Q: The target is a bacterial transposase DDE domain-containing protein, possibly just one domain of it, and the binder is an antibody Fv.

Target sequence: MKKTRFVSSDPELQLRGRLVRSLGALRKMLPGSFVERRRRCGRPNCRCADGQHLHSQYQLSVLAEGKLKTYNVPAAQAELVRHRVGLHRRFEKAAAMISALNLRRWLRQSKPREQ

Starting design: VH: EVQLLESGGGLVQPGGSLRLSCAASGLFVGFYFMTWVRQAPGKGLEWVSGISGYSGRTYYADSVKGRFTISRDNSKNTLYLQMNSLRAEDTAVYYCAKFSQYEPSLSYWGQGTLVTVSS VL: DIQMTQSPSSLSASVGDRVTITCRSSQGISRHLAWYQQKPEKAPQSLIYAADILKSGVPSRFSGSGSGTDFTLTISNLQPEDFATYYCQQIESLRMTFGGGTKVEIK

Predicted structure:
Amino acid sequence: MKKTRFVSSDPELQLRGRLVRSLGALRKMLPGSFVERRRRCGRPNCRCADGQHLHSQYQLSVLAEGKLKTYNVPAAQAELVRHRVGLHRRFEKAAAMISALNLRRWLRQSKPREQ
Amino acid sequence: EVQLLESGGGLVQPGGSLRLSCAASGLFVGFYFMTWVRQAPGKGLEWVSGISGYSGRTYYADSVKGRFTISRDNSKNTLYLQMNSLRAEDTAVYYCAKFSQYEPSLSYWGQGTLVTVSS
Amino acid sequence: DIQMTQSPSSLSASVGDRVTITCRSSQGISRHLAWYQQKPEKAPQSLIYAADILKSGVPSRFSGSGSGTDFTLTISNLQPEDFATYYCQQIESLRMTFGGGTKVEIK
């Protein structure tokens, strides 16, 4: 039997609880930079030659092994990869918010001396 | 809101030492590649050192390798640059900066702290 | 290390001009290049990443191009606030070297 979750009346603890619960949905996050470029392909008889019907190029750039590495992303995967990189941004934001919240509460309670 | 604030600069004699600090707010320094960049008076930008998020792997420009040490204290959310065996050519404004993996560039900069190495 | 050669070192221009600044890397860096603007006594600000992608909030009169070893920053319709020093930086390596800078001065 699952226990009913405690719901605090403290707005900070309510916010923290929501942030923590959201982390599970972020498990498929991807790191890095997702970029879309609109480009002409260079062929004279392609529709893109007029500048009105450009091709899309998708790339993911990731820090790995001391350098920035760039991968071409197939068009069929572009929206999925864009979404998964967005999850990483949400993770970093949530972690920062949880940490900042906890620091504020610890400082109020403990009143430690700043060096 | 993200803020980076450098401190610890000043006047020092050649061969001396200083420790620069970069206090961060609005971000956790342990997540990101953090850097020191310097600028001598009237000169261009020079990348000095970096430290990777999570792993803490460090990187140095050849001009400072062996003399400078980058580090961070995640509990204080602070980046450091220990500068030893200082030389006149180390005179510069020192900036700390945060690398953005989402828009690869140094996206946040402090306002800088001046180090003057002079007899 | 990857050396970044920037030219010209300075230029004079009038409001409304189009200016072009070049940056060359000592080896291929794909599009792993950023551009920065620095005003006197201020920290640099990033303008462009990935050689040609404008950072949010950067005016559209700024544009970047290039890949491999040769890169350009173009400012069309130069405005009074654009008189500043501009730097390129390679991001191919985590030893992120800068170009020497280009000072854009009012004529």

How does this design sit on the target?

A: Every structure and binding outcome here comes from prediction, not measurement. Numbering runs sequentially along each chain; binder residues carry VH or VL, and unprefixed residues are the target's.

VH Gln101 and VH Tyr102 in CDR-H3 bridge strand residue Ser33 and the helix bearing His88 and Glu92. CDR-L3 makes backbone hydrogen bonds with Gly66 and Leu68, while VL Asp52 forms a salt bridge with Arg37.

Q: The first trial is VH p.Phe28Pro + VH p.Tyr32His + VL p.Leu94Val. VH Phe28 has no stable contact, VH Tyr32 hydrogen-bonds to Glu92, and VL Leu94 pairs backbones with Gly66. Could this cost the binder some grip?

A: No, the predicted grip tightens, and this becomes the parent sequence. VL Val94 keeps the backbone bond and reaches Leu63, as VH Phe33 now does. VH His32 only grazes Glu92, and VH Pro28 makes no lasting contact. Covering hydrophobic Leu63 may outweigh the lost hydrogen bond, though no single edit can take the credit.

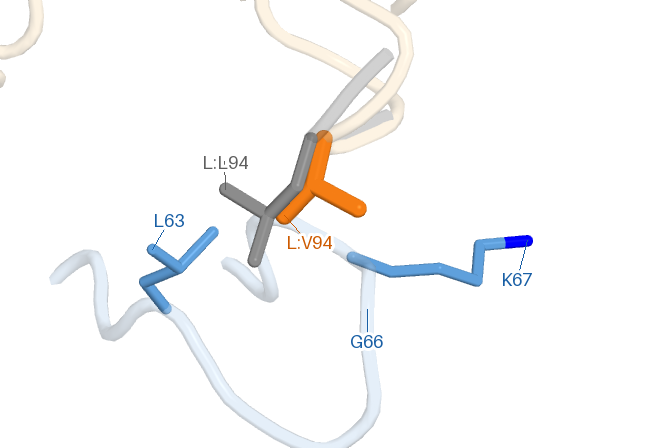
VL p.Leu94Val is shown near Leu63, Gly66 and Lys67, with the old side chain gray, the new one orange and target residues blue. Dashes in these pictures mark polar contacts in a single prediction; only those that persist from model to model count as bonds in the text.

Q: Next is VH p.Arg57Lys + VH p.Tyr102His + VL p.Met96Trp. Only VH Tyr102 has steady contacts, with Ser33, His88, Arg89 and Glu92. Does this variant bind more tightly than the parent sequence?

A: Yes, it is predicted to, and all three edits carry forward. VH His102 holds Ser33, His88 and Arg89 but releases Glu92, which VH His32 now lies against. VL Trp96 meets Leu63, VH Tyr59 bonds to the Gly66 backbone, and VH Lys57 stays unengaged. The large indole plausibly covers Leu63 well, although VL Val94 leaves that residue and VH Pro104 leaves Leu68. The individual contributions remain unresolved.

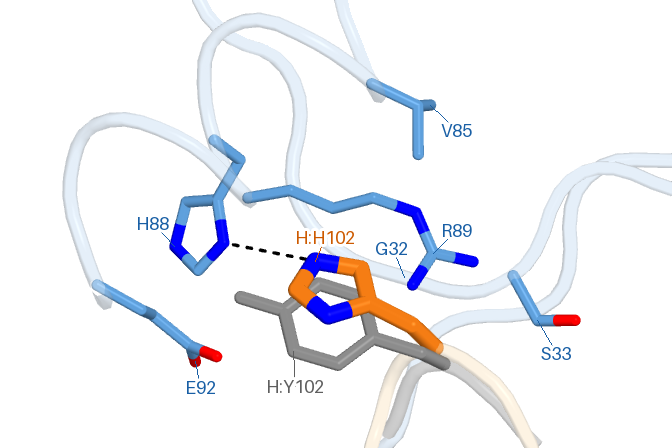
VH p.Tyr102His is shown with Ser33, His88, Arg89 and Glu92.

Q: VH Phe99 touches Leu63, VL Arg31 sits against the similarly charged Arg37, and VL Glu92 pairs backbones with Leu68. Is VH p.Phe99Tyr + VL p.Arg31Phe + VL p.Glu92Tyr predicted to be the better binder?

A: No, it is predicted comparable, so the parent sequence stays. VL Phe31 spreads across Val35, Arg37, Gln59 and Thr70, VL Tyr92 adds contact with Lys67, and VH Tyr99 retains Leu63. However, VL His32 loses its bond to the Leu68 backbone, which may offset the extra packing and reduced repulsion.

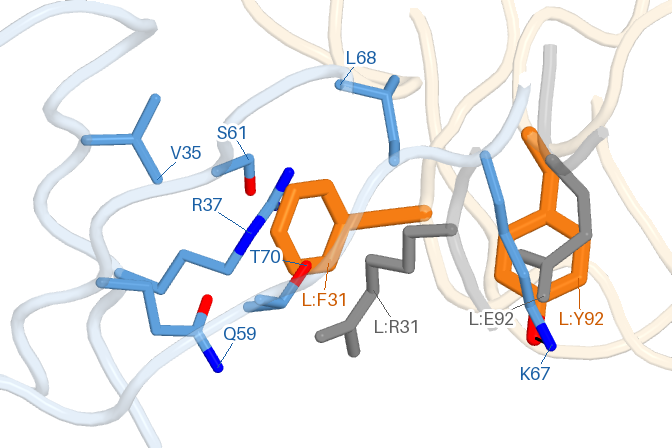
VL p.Arg31Phe + VL p.Glu92Tyr is shown with Val35, Arg37, Gln59, Lys67, Leu68 and Thr70.

Q: VH Phe33 rests on Leu63, VH Gln101 bonds to Gly32, Ser33 and Glu92, and VL Ile91 contacts Leu68. Estimate whether VH p.Phe33Gln + VH p.Gln101Arg + VL p.Ile91Ser improves, impairs or maintains binding.

A: It likely impairs binding, by the prediction, and is dropped. VH Arg101 forms a salt bridge with Glu92 but gives up Gly32 and Ser33. VL Ser91 gains a backbone bond to Leu68, while VL Glu92 and VL Val94 lose their backbone bonds. Disturbed pairing could be responsible, as could placing polar groups against two leucines.

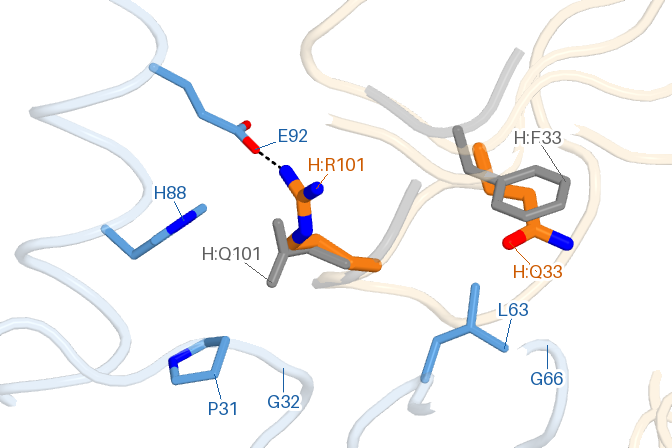
VH p.Gln101Arg + VH p.Phe33Gln is shown with Gly32, Leu63, His88 and Glu92.

Q: VH Tyr54 brushes Phe91, VL Ile91 lies against Leu68, and VL Val94 holds Gly66. Could VH p.Tyr54Trp + VL p.Ile91Thr + VL p.Val94Lys weaken the grip?

A: Yes, the modelled grip loosens, and the parent sequence stands. VH Trp54 finds no stable partner, VL Thr91 only skims Leu68, and VL Lys94 preserves the Gly66 contacts. A polar threonine may suit the leucine poorly, but either accompanying edit could contribute.

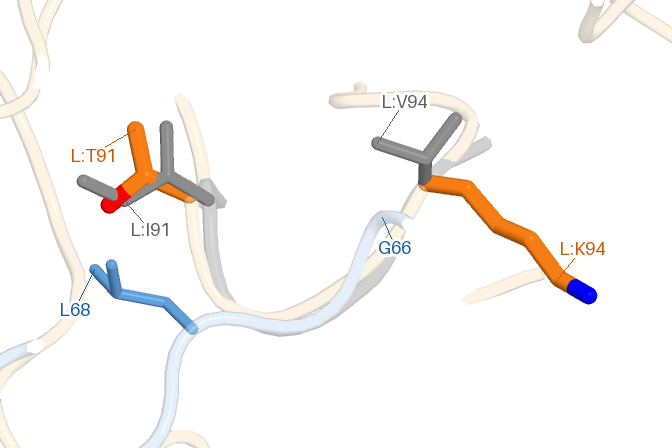
VL p.Val94Lys + VL p.Ile91Thr is shown beside Gly66 and Leu68.

Q: VH Pro104 rests on Ser33, and VL Arg31 on Arg37. Does VH p.Pro104Thr + VL p.Arg31Trp bind more tightly than the parent sequence?

A: No, about as tightly in the prediction, so neither edit is kept. VH Thr104 shifts to Leu68, and VL Trp31 lies against Arg37 and Gln59. Removing the positive charge again brings no net gain, suggesting that the repulsion costs little.

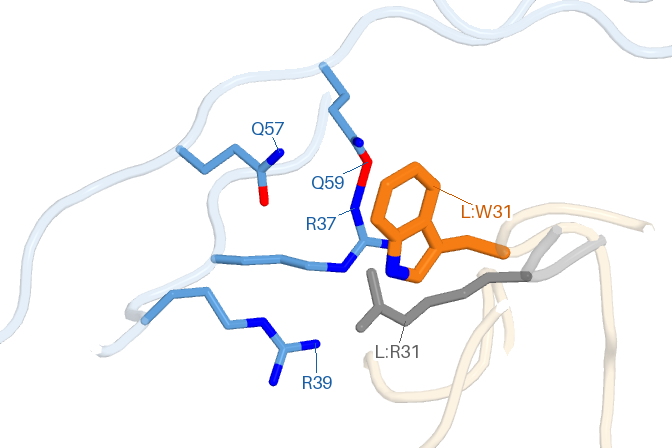
VL p.Arg31Trp is shown with Arg37, Arg39, Gln57 and Gln59.

Q: VH His102 engages Ser33, His88 and Arg89, VH Pro104 touches Ser33, and VL His32 hydrogen-bonds to Leu68 and Thr70. Is VH p.His102Gln + VH p.Pro104Asn + VL p.His32Met predicted to bind better?

A: No, it is predicted far worse and is discarded. VL Met32 still touches Leu68 but makes neither hydrogen bond. VH Gln102 keeps its bonds but loses packing against His88, and VH Asn104 moves to Leu68. The histidines may matter because they combine a flat ring with hydrogen bonding, though neither is changed alone.

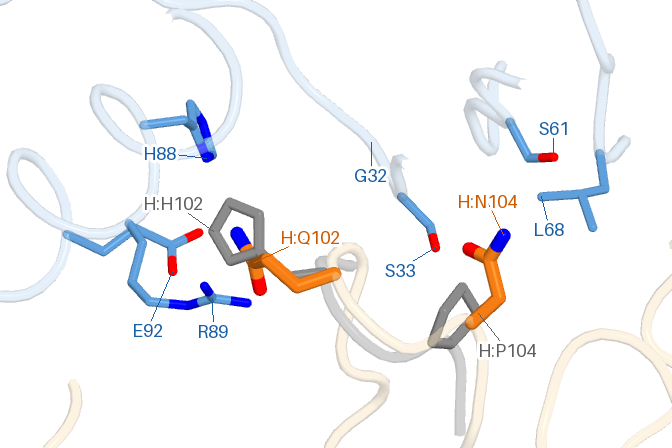
VH p.His102Gln + VH p.Pro104Asn is shown with Ser33, Leu68, His88 and Arg89.

Q: VH Gly26 just reaches Ala96, and VL Ser93 grazes Gly66 and Lys67. Would VH p.Gly26Ala + VL p.Ser93Gln improve, impair or maintain binding?

A: It is expected to maintain binding, leaving the parent sequence unchanged. Both replacements make the same marginal contacts, so these side chains probably contribute little.

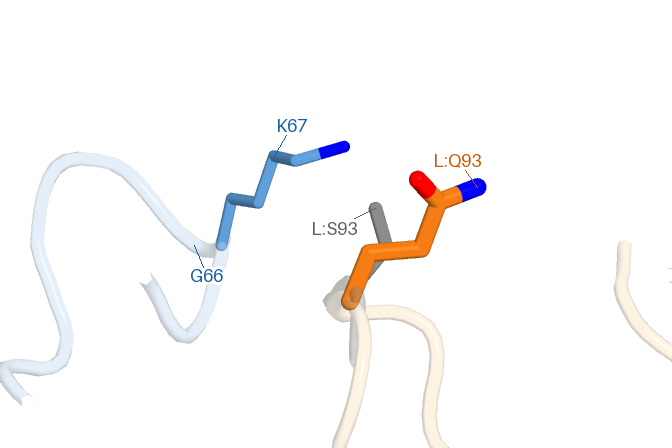
VL p.Ser93Gln is shown beside Gly66 and Lys67.

Q: VH Leu27 lightly touches Ala96, and VH Pro104 sits on Ser33. Could VH p.Leu27Met + VH p.Pro104Tyr cost some grip?

A: Yes, the predicted grip loosens greatly, and the pair is dropped. VH Met27 remains peripheral, while VH Tyr104 contacts Ser33, Ser61 and Leu68 and hydrogen-bonds to Ser61. Elsewhere, VH Tyr59 loses its Gly66 bond and VL Ile53 leaves Val35. The contacts alone hardly explain so large a fall; replacing compact, rigid proline with a bulky ring may disturb how the binder sits.

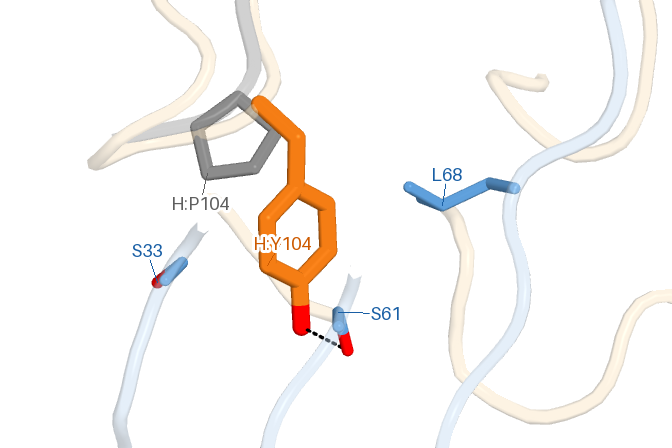
VH p.Pro104Tyr is shown with Ser33, Ser61 and Leu68.

Q: The VL Ala50 backbone bonds to Arg37, VL Ile91 contacts Leu68, and VL Ser93 skims Gly66 and Lys67. Does VL p.Ala50Lys + VL p.Ile91Asp + VL p.Ser93Ala bind more tightly?

A: No, less tightly as modelled, so the parent sequence remains. VL Lys50 adds hydrogen bonds to Gln59 and Ser61 but brings positive charge near Arg37. VL Asp91 pairs backbones with Leu68 while setting a carboxylate beside that hydrophobic residue. VL Ala93 stays marginal, and VH Tyr59 loses Gly66. Poorly placed charges may cost more than the new bonds repay.

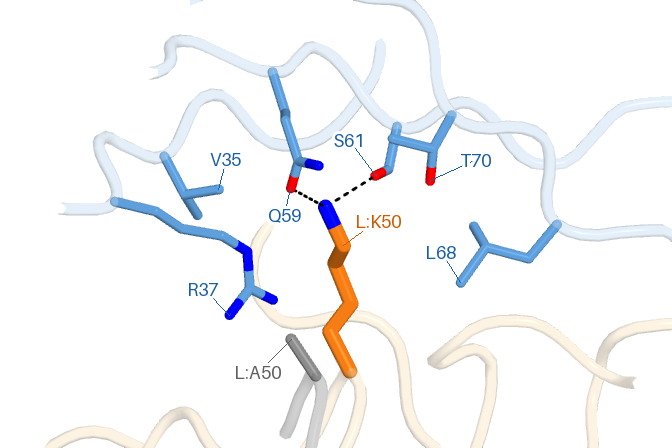
VL p.Ala50Lys is shown with Val35, Arg37, Gln59 and Ser61.

Q: Along the target helix, VH Phe31 rests on Ala95 and VH Tyr54 grazes Phe91. Is VH p.Phe31Ile + VH p.Tyr54Phe predicted to be the better binder?

A: Yes, it is predicted better and becomes the parent sequence. VH Phe54 settles against Phe91, VH Ile31 meets Glu92, and VH Gln101 gains contact with His88. Losing the hydroxyl may favor contact between the aromatic rings, and the smaller isoleucine may fit the helix more easily. Either or both could account for the gain.

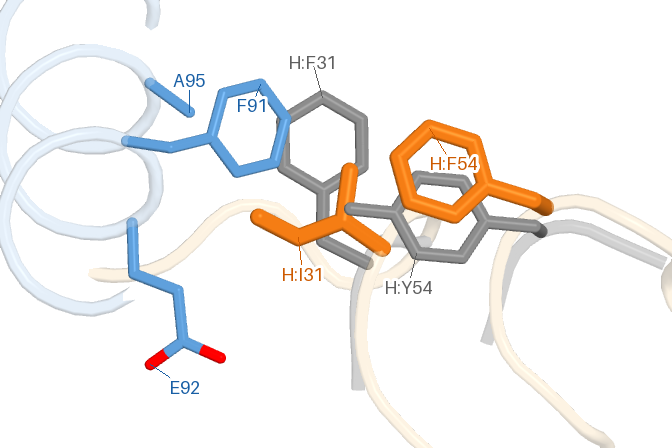
VH p.Phe31Ile + VH p.Tyr54Phe is shown with Phe91, Glu92 and Ala95.

Q: VL Ile91 lies against Leu68, and VL Glu92 pairs with its backbone. What is the estimate for VL p.Ile91Val + VL p.Glu92Asp: improved, impaired or maintained binding?

A: Predicted binding is maintained, and the edits are not adopted. VL Val91 scarcely reaches Leu68, while VL Asp92 keeps the backbone bond and adds a salt bridge to Lys67. These effects may cancel, or a smaller side chain at VL position 91 may be tolerable while it stays nonpolar.

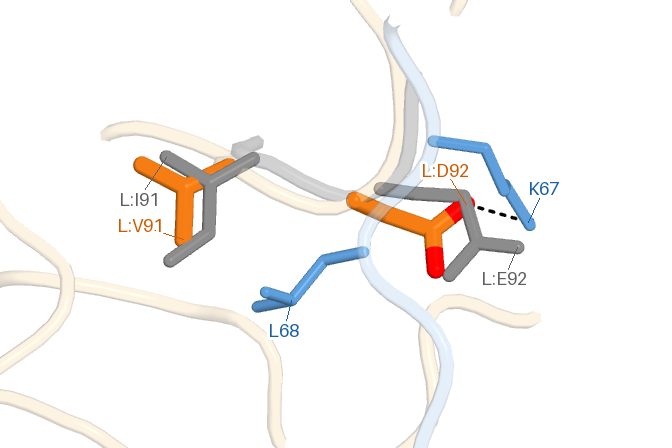
VL p.Glu92Asp + VL p.Ile91Val is shown beside Lys67 and Leu68.

Q: VH Ile31 touches Glu92, VH His102 engages Ser33, His88 and Arg89, and VL Val94 bonds to Gly66. Could VH p.Ile31Arg + VH p.His102Glu + VL p.Val94Ser loosen the grip?

A: Yes, the computed grip loosens sharply, and the parent sequence stays. VH Arg31 gains a salt bridge to Glu92, but VH Glu102 loses His88 and VL Ser94 loses the backbone bond. VH Pro28, which lies on Ala95 and Ala96 in the parent sequence, lets go, as VH His32 does of Glu92. Poorer packing along the helix is a plausible cause.

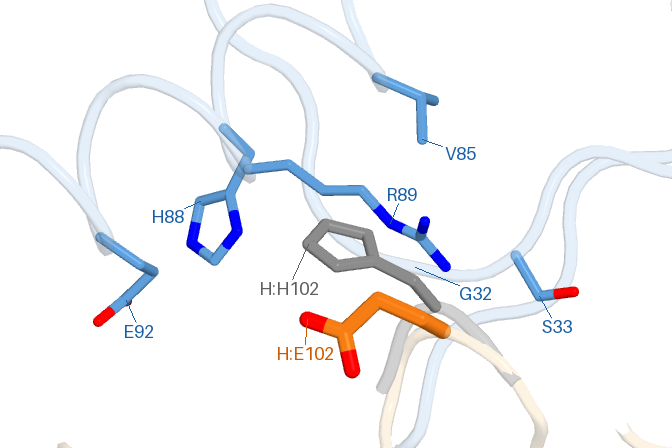
VH p.His102Glu is shown with Ser33, His88, Arg89 and Glu92.

Q: VH Gln101 contacts Gly32, Ser33, His88 and Glu92, and VH Pro104 touches Ser33. Does VH p.Gln101Tyr + VH p.Pro104Val bind more tightly than the parent sequence?

A: No, it is predicted to bind less tightly and is set aside. VH Tyr101 retains only the backbone bond with Ser33, while VH Val104 touches Ser33 and Leu68. Tyrosine may be too bulky for this polar site, or the loop may miss its proline.

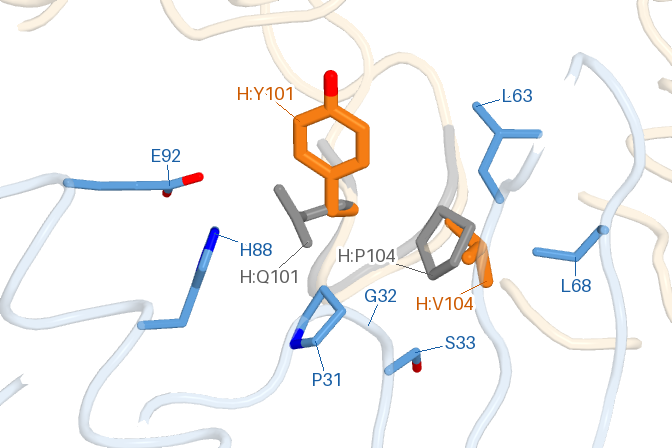
VH p.Gln101Tyr + VH p.Pro104Val is shown with Gly32, Ser33, Leu68, His88 and Glu92.

Q: VH Gln101 has those same contacts, and VL Ser30 has no stable ones. Is VH p.Gln101Ser + VL p.Ser30Asn predicted to bind better?

A: No, it is predicted comparable and is not carried forward. VH Ser101 also keeps only the Ser33 backbone bond, and VL Asn30 brushes Thr70. The glutamine's other contacts therefore seem dispensable, which points to bulk or the proline replacement in the previous trial.

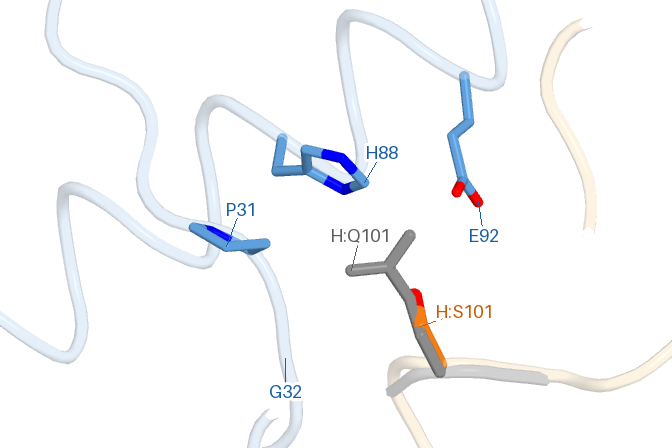
VH p.Gln101Ser is shown with Pro31, Gly32, His88 and Glu92.

Q: Which design is best overall?

A: It is the one combining VH p.Phe28Pro + VH p.Phe31Ile + VH p.Tyr32His + VH p.Tyr54Phe + VH p.Arg57Lys + VH p.Tyr102His + VL p.Leu94Val + VL p.Met96Trp. It is predicted to bind far better than the start, with a confidently modelled interface.

Final design: VH: EVQLLESGGGLVQPGGSLRLSCAASGLPVGIHFMTWVRQAPGKGLEWVSGISGFSGKTYYADSVKGRFTISRDNSKNTLYLQMNSLRAEDTAVYYCAKFSQHEPSLSYWGQGTLVTVSS VL: DIQMTQSPSSLSASVGDRVTITCRSSQGISRHLAWYQQKPEKAPQSLIYAADILKSGVPSRFSGSGSGTDFTLTISNLQPEDFATYYCQQIESVRWTFGGGTKVEIK

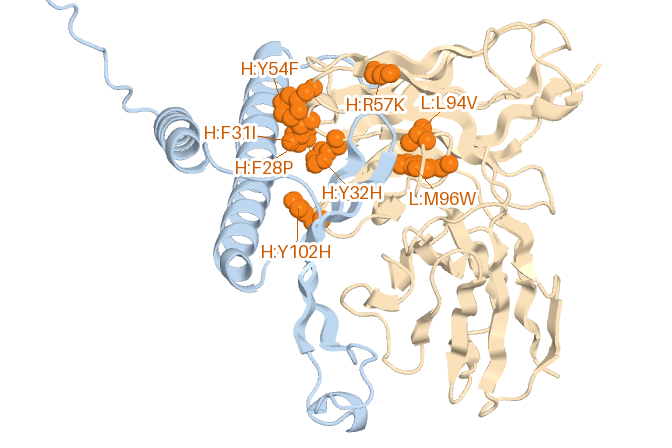
The whole final complex shows the target in pale blue, the binder in pale orange and side chains that differ from the start as orange spheres.

Q: What does this target want from a binder?

A: The predictions favor nonpolar cover for its hydrophobic residues: VH Phe33, VH Phe99 and VL Trp96 around Leu63, VL Ile91 against Leu68, and VH Phe54 against Phe91. They also favor backbone pairing from VH position 101 to Ser33, VL position 92 to Leu68 and VL position 94 to Gly66. VH His102 suits His88, VL His32 suits Leu68 and Thr70, and VH position 104 appears to need something compact, such as proline or threonine.

Because the edits come in groups, these preferences are inferences. The predictions argue against polar side chains at VL position 91, bulky ones at VH positions 101 and 104, and further positive charge near Arg37. A new salt bridge or hydrogen bond is not enough to improve predicted binding in the variants that sacrifice existing packing or backbone bonds for it.